# Notebook: a minibinder against a bacterial polyvalent-protein-associated domain

## The starting design and how it sits

The target is a large polyvalent protein associated domain-containing protein from Bacteria; the sequence used here may be only one domain of it.

Target sequence: MTDQILSGIVCSVQLDDETKENSLVADFREGWSTVYIVKECENYYEFVNDQFPTCETQLNVTGDGPTPQKHATEDLQLMAEIMIHFMQTGMVYPDCTWEHTIH

The binder is an 89-residue minibinder.

Starting design: SLSPAGRFILNFIKLLVSPFPKKPKIEVDEGNIVLLYKKEGDDTKEGKMKIILFPNGRIEIEKGKWPIVIEINAPKEEIEELIEEIKNL

In silico complex, binder last:
Amino acid sequence: MTDQILSGIVCSVQLDDETKENSLVADFREGWSTVYIVKECENYYEFVNDQFPTCETQLNVTGDGPTPQKHATEDLQLMAEIMIHFMQTGMVYPDCTWEHTIH
Amino acid sequence: SLSPAGRFILNFIKLLVSPFPKKPKIEVDEGNIVLLYKKEGDDTKEGKMKIILFPNGRIEIEKGKWPIVIEINAPKEEIEELIEEIKNL
Repeated sequence: MTDQILSGIVCSVQLDDETKENSLVADFREGWSTVYIVKECENYYEFVNDQFPTCETQLNVTGDGPTPQKHATEDLQLMAEIMIHFMQTGMVYPDCTWEHTIH
Repeated sequence: SLSPAGRFILNFIKLLVSPFPKKPKIEVDEGNIVLLYKKEGDDTKEGKMKIILFPNGRIEIEKGKWPIVIEINAPKEEIEELIEEIKNL
């Protein structure tokens, strides 16, 4: 189930716009991070790590369960850029890969 | 010292406050530390930012129209260190 166990604390960040229809949720643990963006309530954009785009190794980055490594990164500078871009534009950061689903 | 997650949060907040004067107005409200930032000559919501630092590691930021909630589950000493570092940005 979880293939690599991280032991540090979990820090989470949530950014919402005024409508609450658009949000970003990021989690950080032991130098790893993952992020997803919700647009218009039902459009989910999950970060994809271009270095490991198909890697299914399971990490416990969040407090809620395993995260496949393809959705996680140690590039915290990129994570900051993703978060700042969302705050400036309300949009996914275009210089990385996202997996789009509708819920 | 701060964990990698705590260091990231400090650096993220540093980026958020960089457009504002270095000295926020500091108030205490219900045991929480409130930092109030304002740009000179900008009376819009975007020219203001409010940071509320909770002793339990919750941080609430109101930057213009964007609410930001950060939750850190860390030892008390790390939370206190982070709060002090944020106050001194």

Both the structures and the verdicts on binding come from computation: they reflect how good an interface is predicted to be, and no experiment stands behind them.

The starting design meets the target with two elements. The first is its opening helix. Ala5 and Ile9 touch target Cys11, and Ala5 also reaches target Phe28. Phe8 lies against target Phe28, Leu76, Ala80 and Met83, Phe12 against Met83, Ile84 and Met87, and Leu16 against Met87. This is a largely hydrophobic surface.

The second element is a binder strand that pairs with a target strand. Pro67, Val69 and Glu71 make backbone-to-backbone hydrogen bonds with target Asp16, Gln14 and Ser12. Between them, Ile68 touches target Leu15 and Met87, Ile70 touches Val13, and Ile72 touches Cys11. At one end, Trp66 rests on target Asp17, Phe86 and Met87, while Lys65 lies beside Glu18. This end of the target is rich in acidic residues.

Each trial below edits the running best, which at first is this design.

## Trial 1: F8L + N73Q

Phe8, on the helix, covers target Phe28, Leu76, Ala80 and Met83. Asn73, at the end of the binder strand, only grazes target Ile9 and Val10. The edits put Leu at 8 and Gln at 73.

The pair is less likely to bind, by the model, and the running best stays. Leu8 keeps Phe28 and Leu76 but loses Ala80 and Met83, while Gln73 gains a backbone hydrogen bond with Val10. The smaller side chain at 8 probably covers too little hydrophobic surface, though the edits are not tested apart.

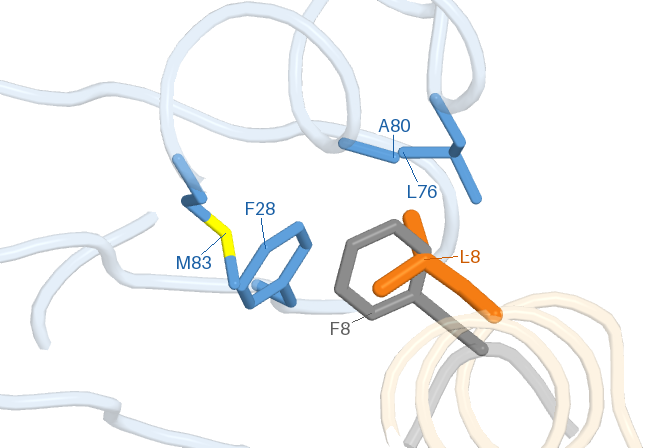
Close-up of F8L, with the old side chain gray, the new one orange and target residues Phe28, Leu76, Ala80 and Met83 blue. Throughout, dashed lines are the polar contacts of just the one model drawn; the discussion ignores those that don't recur across predictions.

## Trial 2: N73F

Asn73 is edited again, now alone, from a small polar residue to a large aromatic one. Its starting contact with target Ile9 and Val10 is slight.

Predicted affinity holds level, and the running best is unchanged. Phe73 lies on Val10 and forms a backbone hydrogen bond with it. That looks like an improvement on paper, and the contacts do not explain why it brings no gain.

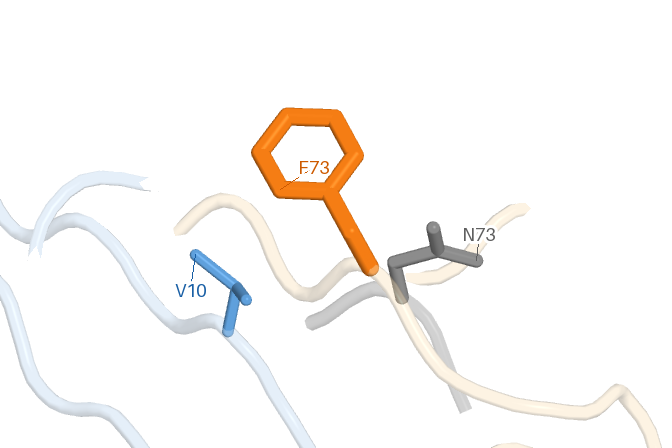
Close-up of N73F beside target Val10.

## Trial 3: E71N

Glu71 sits mid-strand and holds target Ser12 through a backbone hydrogen bond. Asn is shorter and uncharged.

The model sees no real difference, so the edit is not carried forward. The hydrogen bond with Ser12 remains. Since it belongs to the backbone, the side chain probably matters little here.

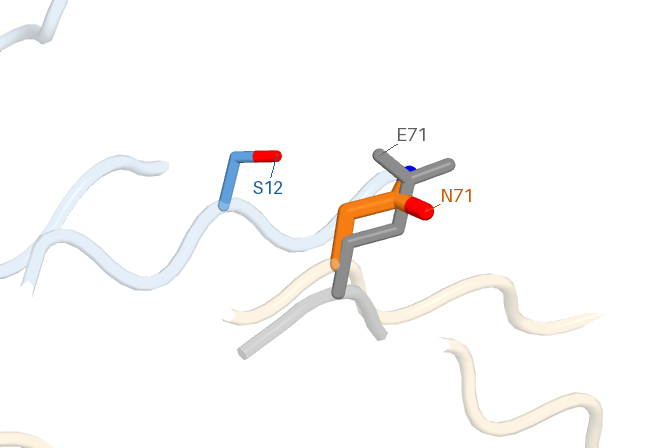
Close-up of E71N beside target Ser12.

## Trial 4: A5L

Ala5, near the start of the helix, touches target Cys11 and Phe28 with a single methyl group. Leu offers a larger hydrophobic side chain at the same place.

The edited design is far more likely to bind, by the model, and becomes the running best. Leu5 keeps Cys11 and Phe28 and adds Ile9; elsewhere, Leu15 now reaches target Ile84. With only one edit made, the gain belongs to A5L, and the likely reason is more hydrophobic contact with a hydrophobic part of the target.

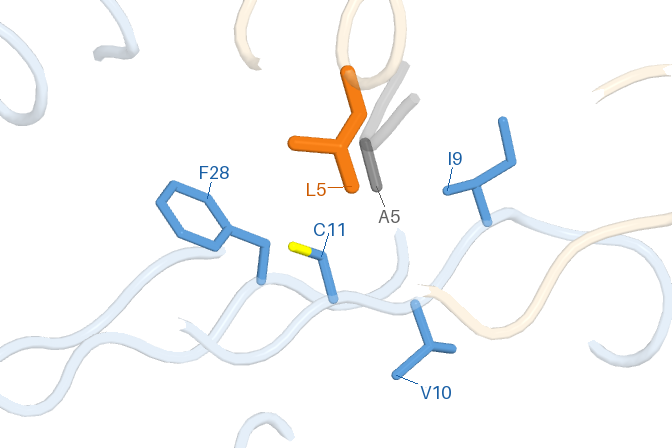
Close-up of A5L with target residues Ile9, Val10, Cys11 and Phe28.

## Trial 5: S3D + F8S

In the running best, Ser3 touches target Ile9, and Phe8 covers Phe28, Leu76, Met79, Ala80 and Met83. The edits bring Asp to 3 and Ser to 8.

Predicted affinity falls sharply, and the running best stays. Ser8 keeps only Leu76, and Asp3 hardly meets Ile9. The backbone hydrogen bond between Pro67 and target Asp16 is also lost. A small polar residue is probably a poor substitute for Phe on this greasy surface, but Asp3 may share the blame.

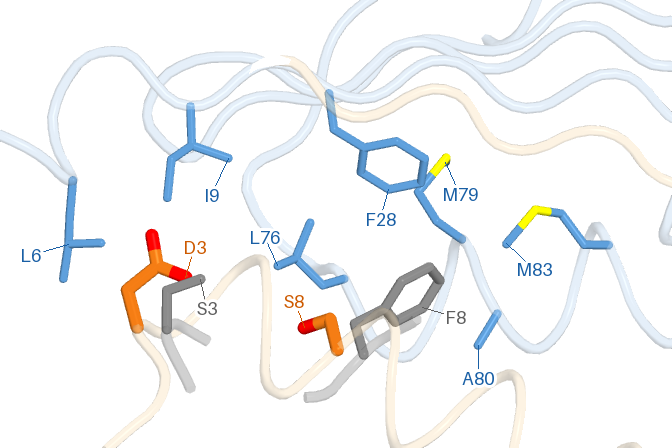
Close-up of S3D and F8S with target residues Leu6, Ile9, Phe28, Leu76, Met79, Ala80 and Met83.

## Trial 6: F12M + A74S

Phe12 lies on target Met83 and Met87, and Ala74, in the loop after the strand, touches Ile9. Met replaces the first and Ser the second.

This pair is much less likely to bind, by the model, and is dropped. Met12 still touches Met83 and Met87, so the direct contacts at 12 do not account for the fall. Ser74 barely meets Gly8 and Ile9, Phe8 loses Leu76, and Ile68 loses Met87. Those losses may contribute, but the two edits cannot be separated.

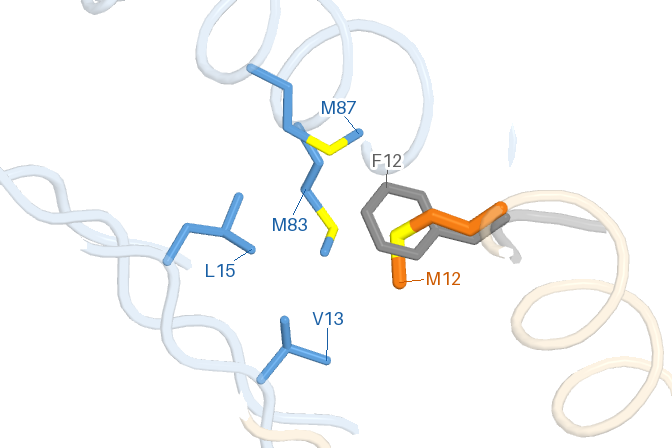
Close-up of F12M with target residues Val13, Leu15, Met83 and Met87.

## Trial 7: V69I

Val69 pairs with target Gln14 through a backbone hydrogen bond. Ile adds one carbon to its side chain.

Predicted affinity barely moves, and the running best stands. The bond with Gln14 persists, while Glu78 loses its touch on target Ile9. The added carbon finds no new target contact, which probably explains the flat result.

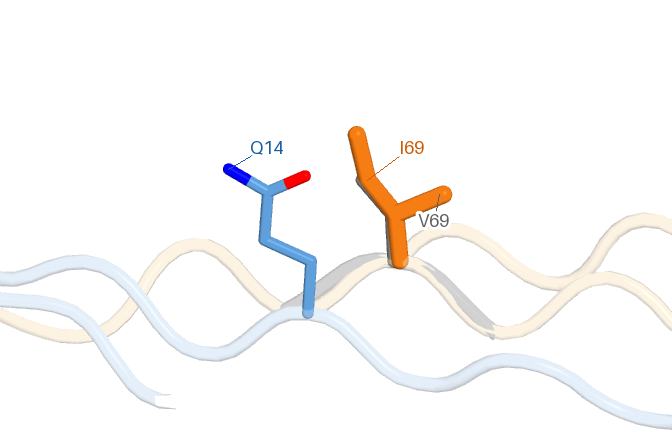
Close-up of V69I beside target Gln14.

## Trial 8: E71Q

Glu71 is edited once more, this time to Gln, which has nearly the same size but no charge. The residue it pairs with is still target Ser12.

The outcome is a tie, by the model, and Glu71 stays in the running best. The backbone hydrogen bond is kept, and Leu5 and Asn73 gain contact with Val10, as Pro75 does with Ile9. As with Asn, removing the charge has no clear effect, presumably because the backbone does the work.

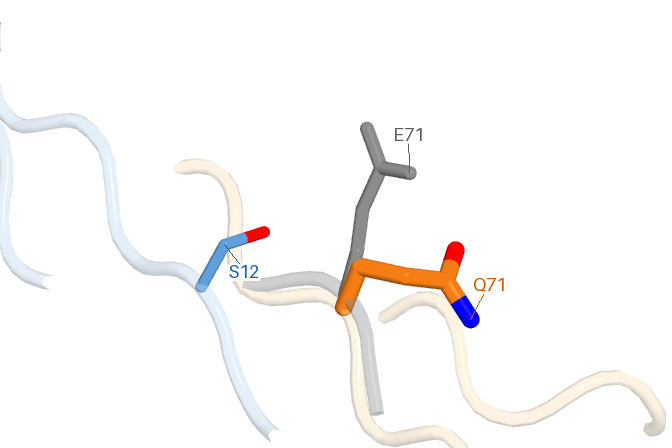
Close-up of E71Q beside target Ser12.

## Trial 9: L5M

Leu5 touches target Ile9, Cys11 and Phe28. Met is also hydrophobic, but longer and more flexible.

Neither version is favored by the model, and Leu5 remains. Met5 touches the same three residues. Lys45 gains a salt bridge with target Glu18, while Ile72 loses Cys11. The likely reading is that one hydrophobic side chain of this size serves about as well as the other.

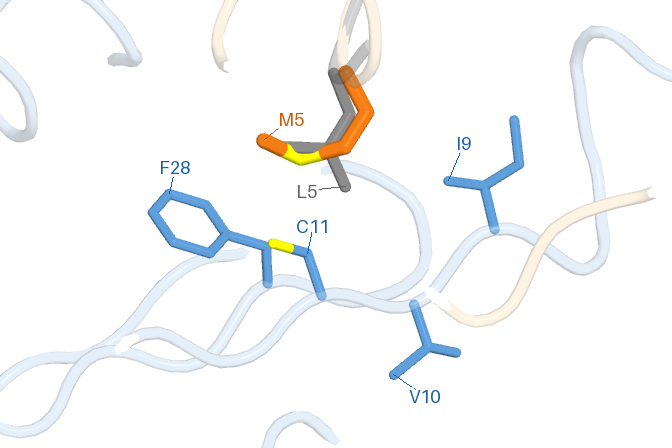
Close-up of L5M with target residues Ile9, Val10, Cys11 and Phe28.

## Trial 10: S3W

Ser3, in the loop before the helix, rests on target Ile9. Trp is far larger and aromatic.

The edit makes binding less likely, by the model, and is not kept. Trp3 rests on Gly8 and its side chain hydrogen-bonds to that residue's backbone, yet Ala74 and Glu78 both lose Ile9. The bulky ring probably costs more contact around Ile9 than it brings.

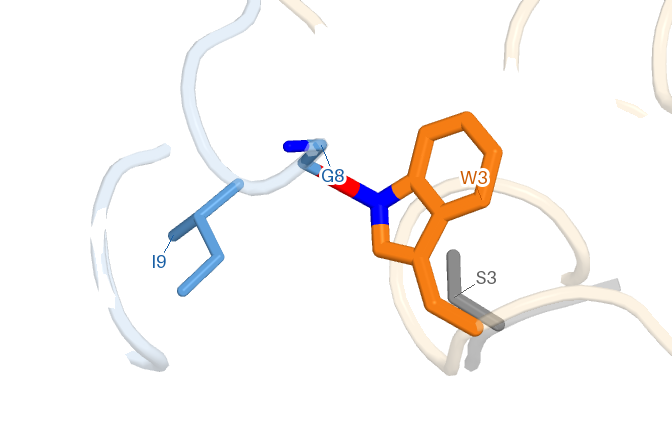
Close-up of S3W with target residues Gly8 and Ile9.

## Trial 11: I9M

Ile9, on the helix, touches target Cys11. Met keeps the position hydrophobic and extends its reach.

Predicted affinity stays where it was, as does the running best. Met9 touches Val13 and Phe28 as well as Cys11. Why the wider contact earns nothing is not clear from the contacts.

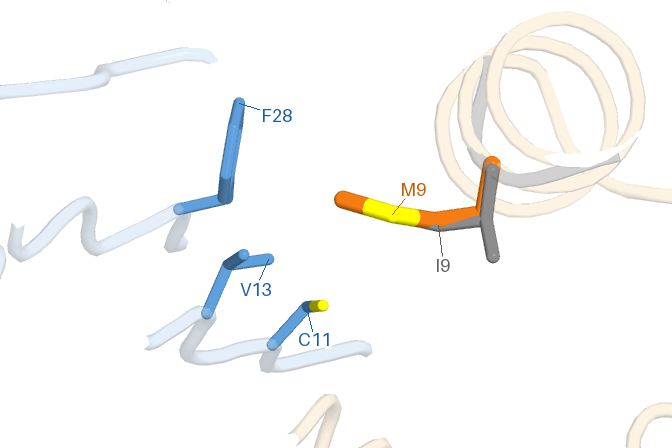
Close-up of I9M with target residues Cys11, Val13 and Phe28.

## Trial 12: F8Y + E78A

Phe8 again covers target Phe28, Leu76, Met79, Ala80 and Met83, and Glu78, on the second helix, touches Ile9. Tyr adds a hydroxyl at 8; Ala shortens 78.

Predicted affinity drops heavily, and the running best stays. The Tyr8 side chain hydrogen-bonds to the backbone of Leu76 and Ala80 but loses Met79 and Met83, and Ala78 no longer meets the target. A polar hydroxyl probably sits poorly among these hydrophobic residues, although E78A could also contribute.

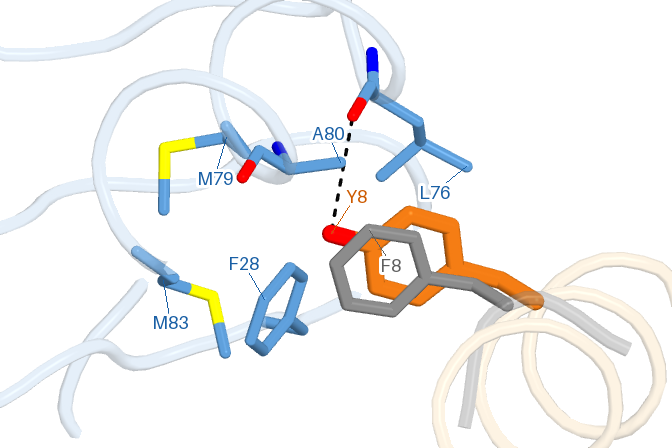
Close-up of F8Y with target residues Phe28, Leu76, Met79, Ala80 and Met83.

## Trial 13: P4E + L16W

Pro4 lies at the edge of target Leu76, and Leu16 rests on Met87. The edits introduce a negative charge at 4 and a large aromatic ring at 16.

The double edit is less likely to bind, by the model, and goes no further. Glu4 now lies on Leu76 and Trp16 still touches Met87, but Phe8 loses Met79 and Ile68 loses Met87. A charge against Leu76 is a doubtful match, and so may be the bulk of Trp; the trial cannot say which matters.

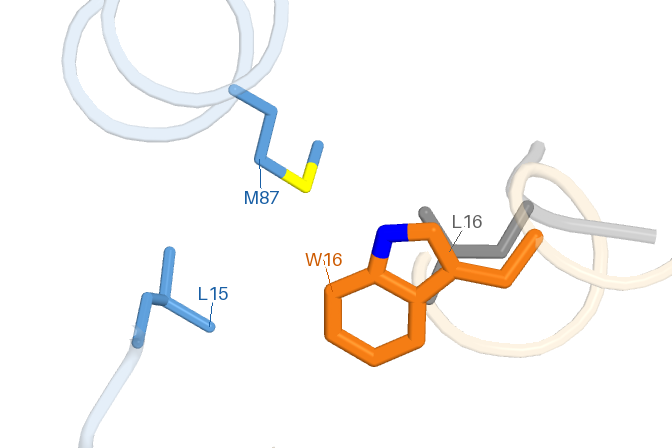
Close-up of L16W with target residues Leu15 and Met87.

## Trial 14: G6L + N73K

Gly6, on the helix, has no lasting contact with the target. Asn73 has a backbone hydrogen bond with target Val10. Leu goes in at 6 and Lys at 73.

Predicted affinity rises, and both edits enter the running best. Leu6 now touches Ile9, Lys73 keeps the bond with Val10, and Glu78 loses Ile9. New hydrophobic contact from Leu6 is a plausible source of the gain, but this trial alone cannot assign it.

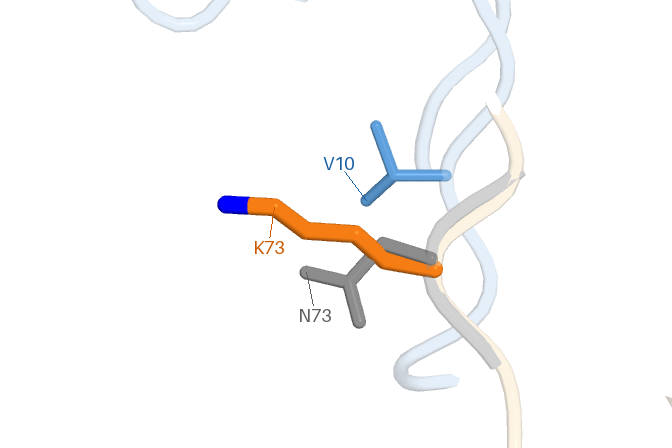
Close-up of N73K beside target Val10.

## Trial 15: G47N + K73N

Gly47 is in a loop away from the target, and Lys73 holds Val10 through its backbone. The edits place Asn at both positions, returning 73 to its earlier residue.

The model rates the two designs about equal, so Gly47 and Lys73 stay. Asn73 keeps the bond with Val10, and Asn47 touches nothing on the target. Lys73 therefore seems dispensable, which shifts suspicion for the previous gain toward Leu6, without proving it.

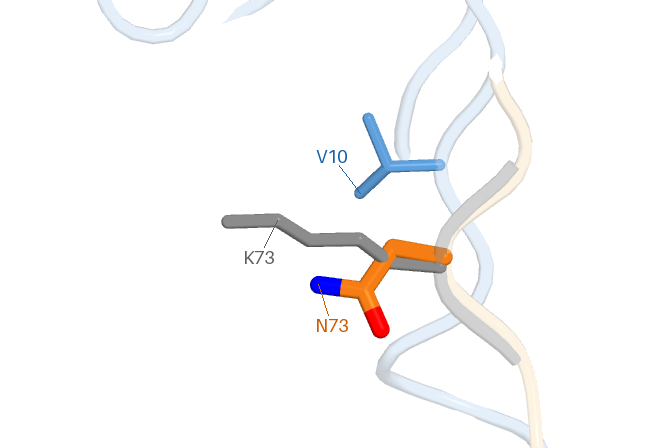
Close-up of K73N beside target Val10.

## Trial 16: P67Y

Pro67, on the strand, has a backbone hydrogen bond with target Asp16 and also touches Asp16 and Lys20. Tyr brings an aromatic ring and a hydroxyl.

The design is more likely to bind, by the model, and becomes the running best. Tyr67 keeps the backbone bond and moves its side-chain contact to Glu18. The Trp66 side chain gains a hydrogen bond to the backbone of Met87, Phe12 gains Ile84, and Pro75 gains Ile9. A large side chain that is both aromatic and polar probably suits this mixed, charged edge better than Pro.

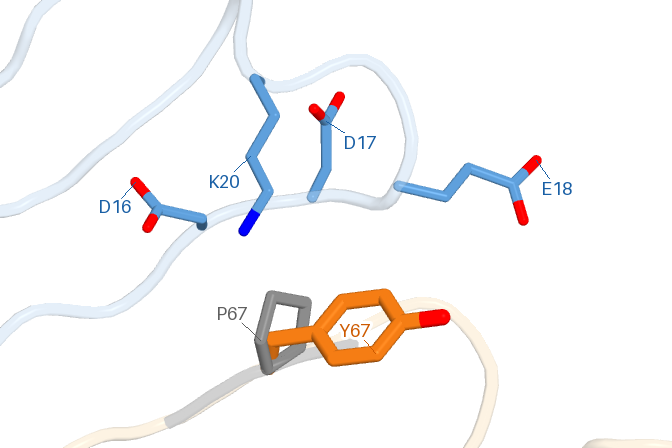
Close-up of P67Y with target residues Asp16, Asp17, Glu18 and Lys20.

## Trial 17: L5F + K45E

Leu5 touches target Cys11 and Phe28, and Lys45 forms a salt bridge with Glu18. Phe replaces the first, and Glu reverses the charge of the second.

Predicted affinity is essentially level, and neither edit is kept. Phe5 spreads over Ile9, Phe28, Arg29, Gly31 and Leu76, while Ile9 of the binder loses Cys11. Glu45 now places like charge near Glu18. Wider contact at 5 may offset that repulsion, but the pair cannot show it.

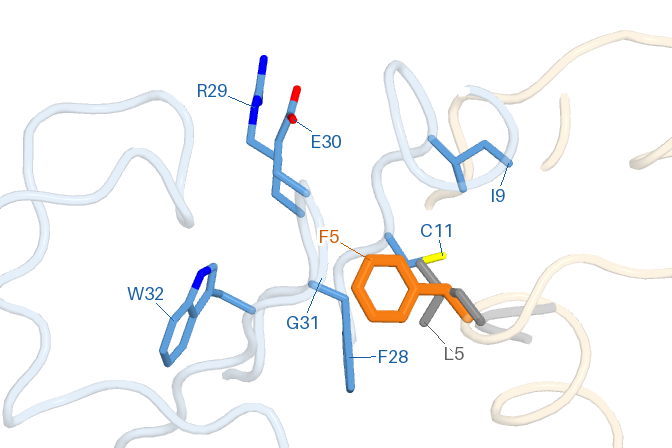
Close-up of L5F with target residues Ile9, Cys11, Phe28, Arg29, Glu30, Gly31 and Trp32.

## Trial 18: F12L

Phe12 touches target Met83, Ile84 and Met87. Leu is hydrophobic too, but smaller and not aromatic.

The model finds nothing to separate the two, and Phe12 stays. Leu12 touches only Ile84, Phe8 loses Met79 and Met83, and Leu15 loses Ile84. Contacts this much thinner would suggest a penalty, so they do not explain the tie.

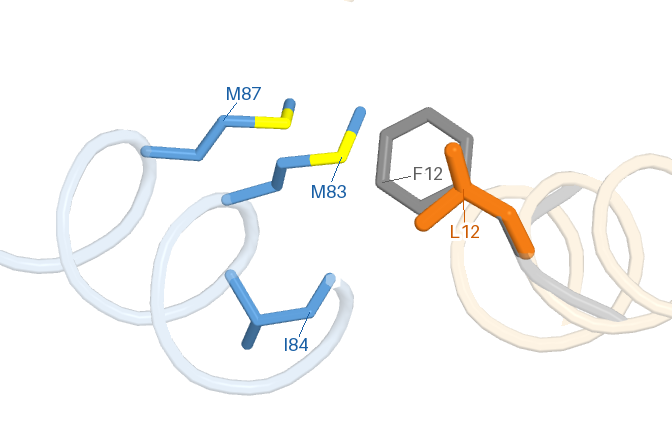
Close-up of F12L with target residues Met83, Ile84 and Met87.

## The final design

The overall best is the design reached with P67Y, which also carries A5L, G6L and N73K. By the model, it is far more likely to bind than the starting design.

Final design: SLSPLLRFILNFIKLLVSPFPKKPKIEVDEGNIVLLYKKEGDDTKEGKMKIILFPNGRIEIEKGKWYIVIEIKAPKEEIEELIEEIKNL

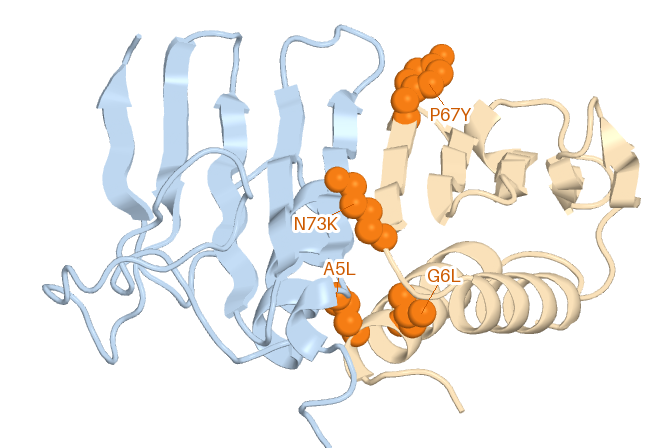
The whole final complex, with the target pale blue, the binder pale orange and the side chains that differ from the start shown as orange spheres.

## What this target wants from a binder

The predictions favor a hydrophobic helix face against target Cys11, Phe28, Leu76, Met83 and Met87. Position 5 has the clearest evidence: Leu is far better than Ala, Met does as well, and Phe holds level alongside K45E. Phe is the choice at 8, where Leu, Ser and Tyr all sit in weaker designs, though each arrives with a second edit. Position 9 accepts Ile or Met, and 12 accepts Phe or Leu; Met at 12 appears only in a poor pair with A74S. Leu at 6 looks useful, with some doubt because it enters with N73K.

On the strand, the backbone pairing with target Val10, Ser12, Gln14 and Asp16 is the feature to preserve. Side chains at 69, 71 and 73 can vary with little predicted effect, while 67 favors Tyr over Pro beside the acidic edge. Lys45 can pair with target Glu18, but its value is unproven.

The predictions advise against polar groups at 8 and a bulky Trp at 3. They also give reason for caution with Glu at 4 and Trp at 16, which fail together and are never tested apart.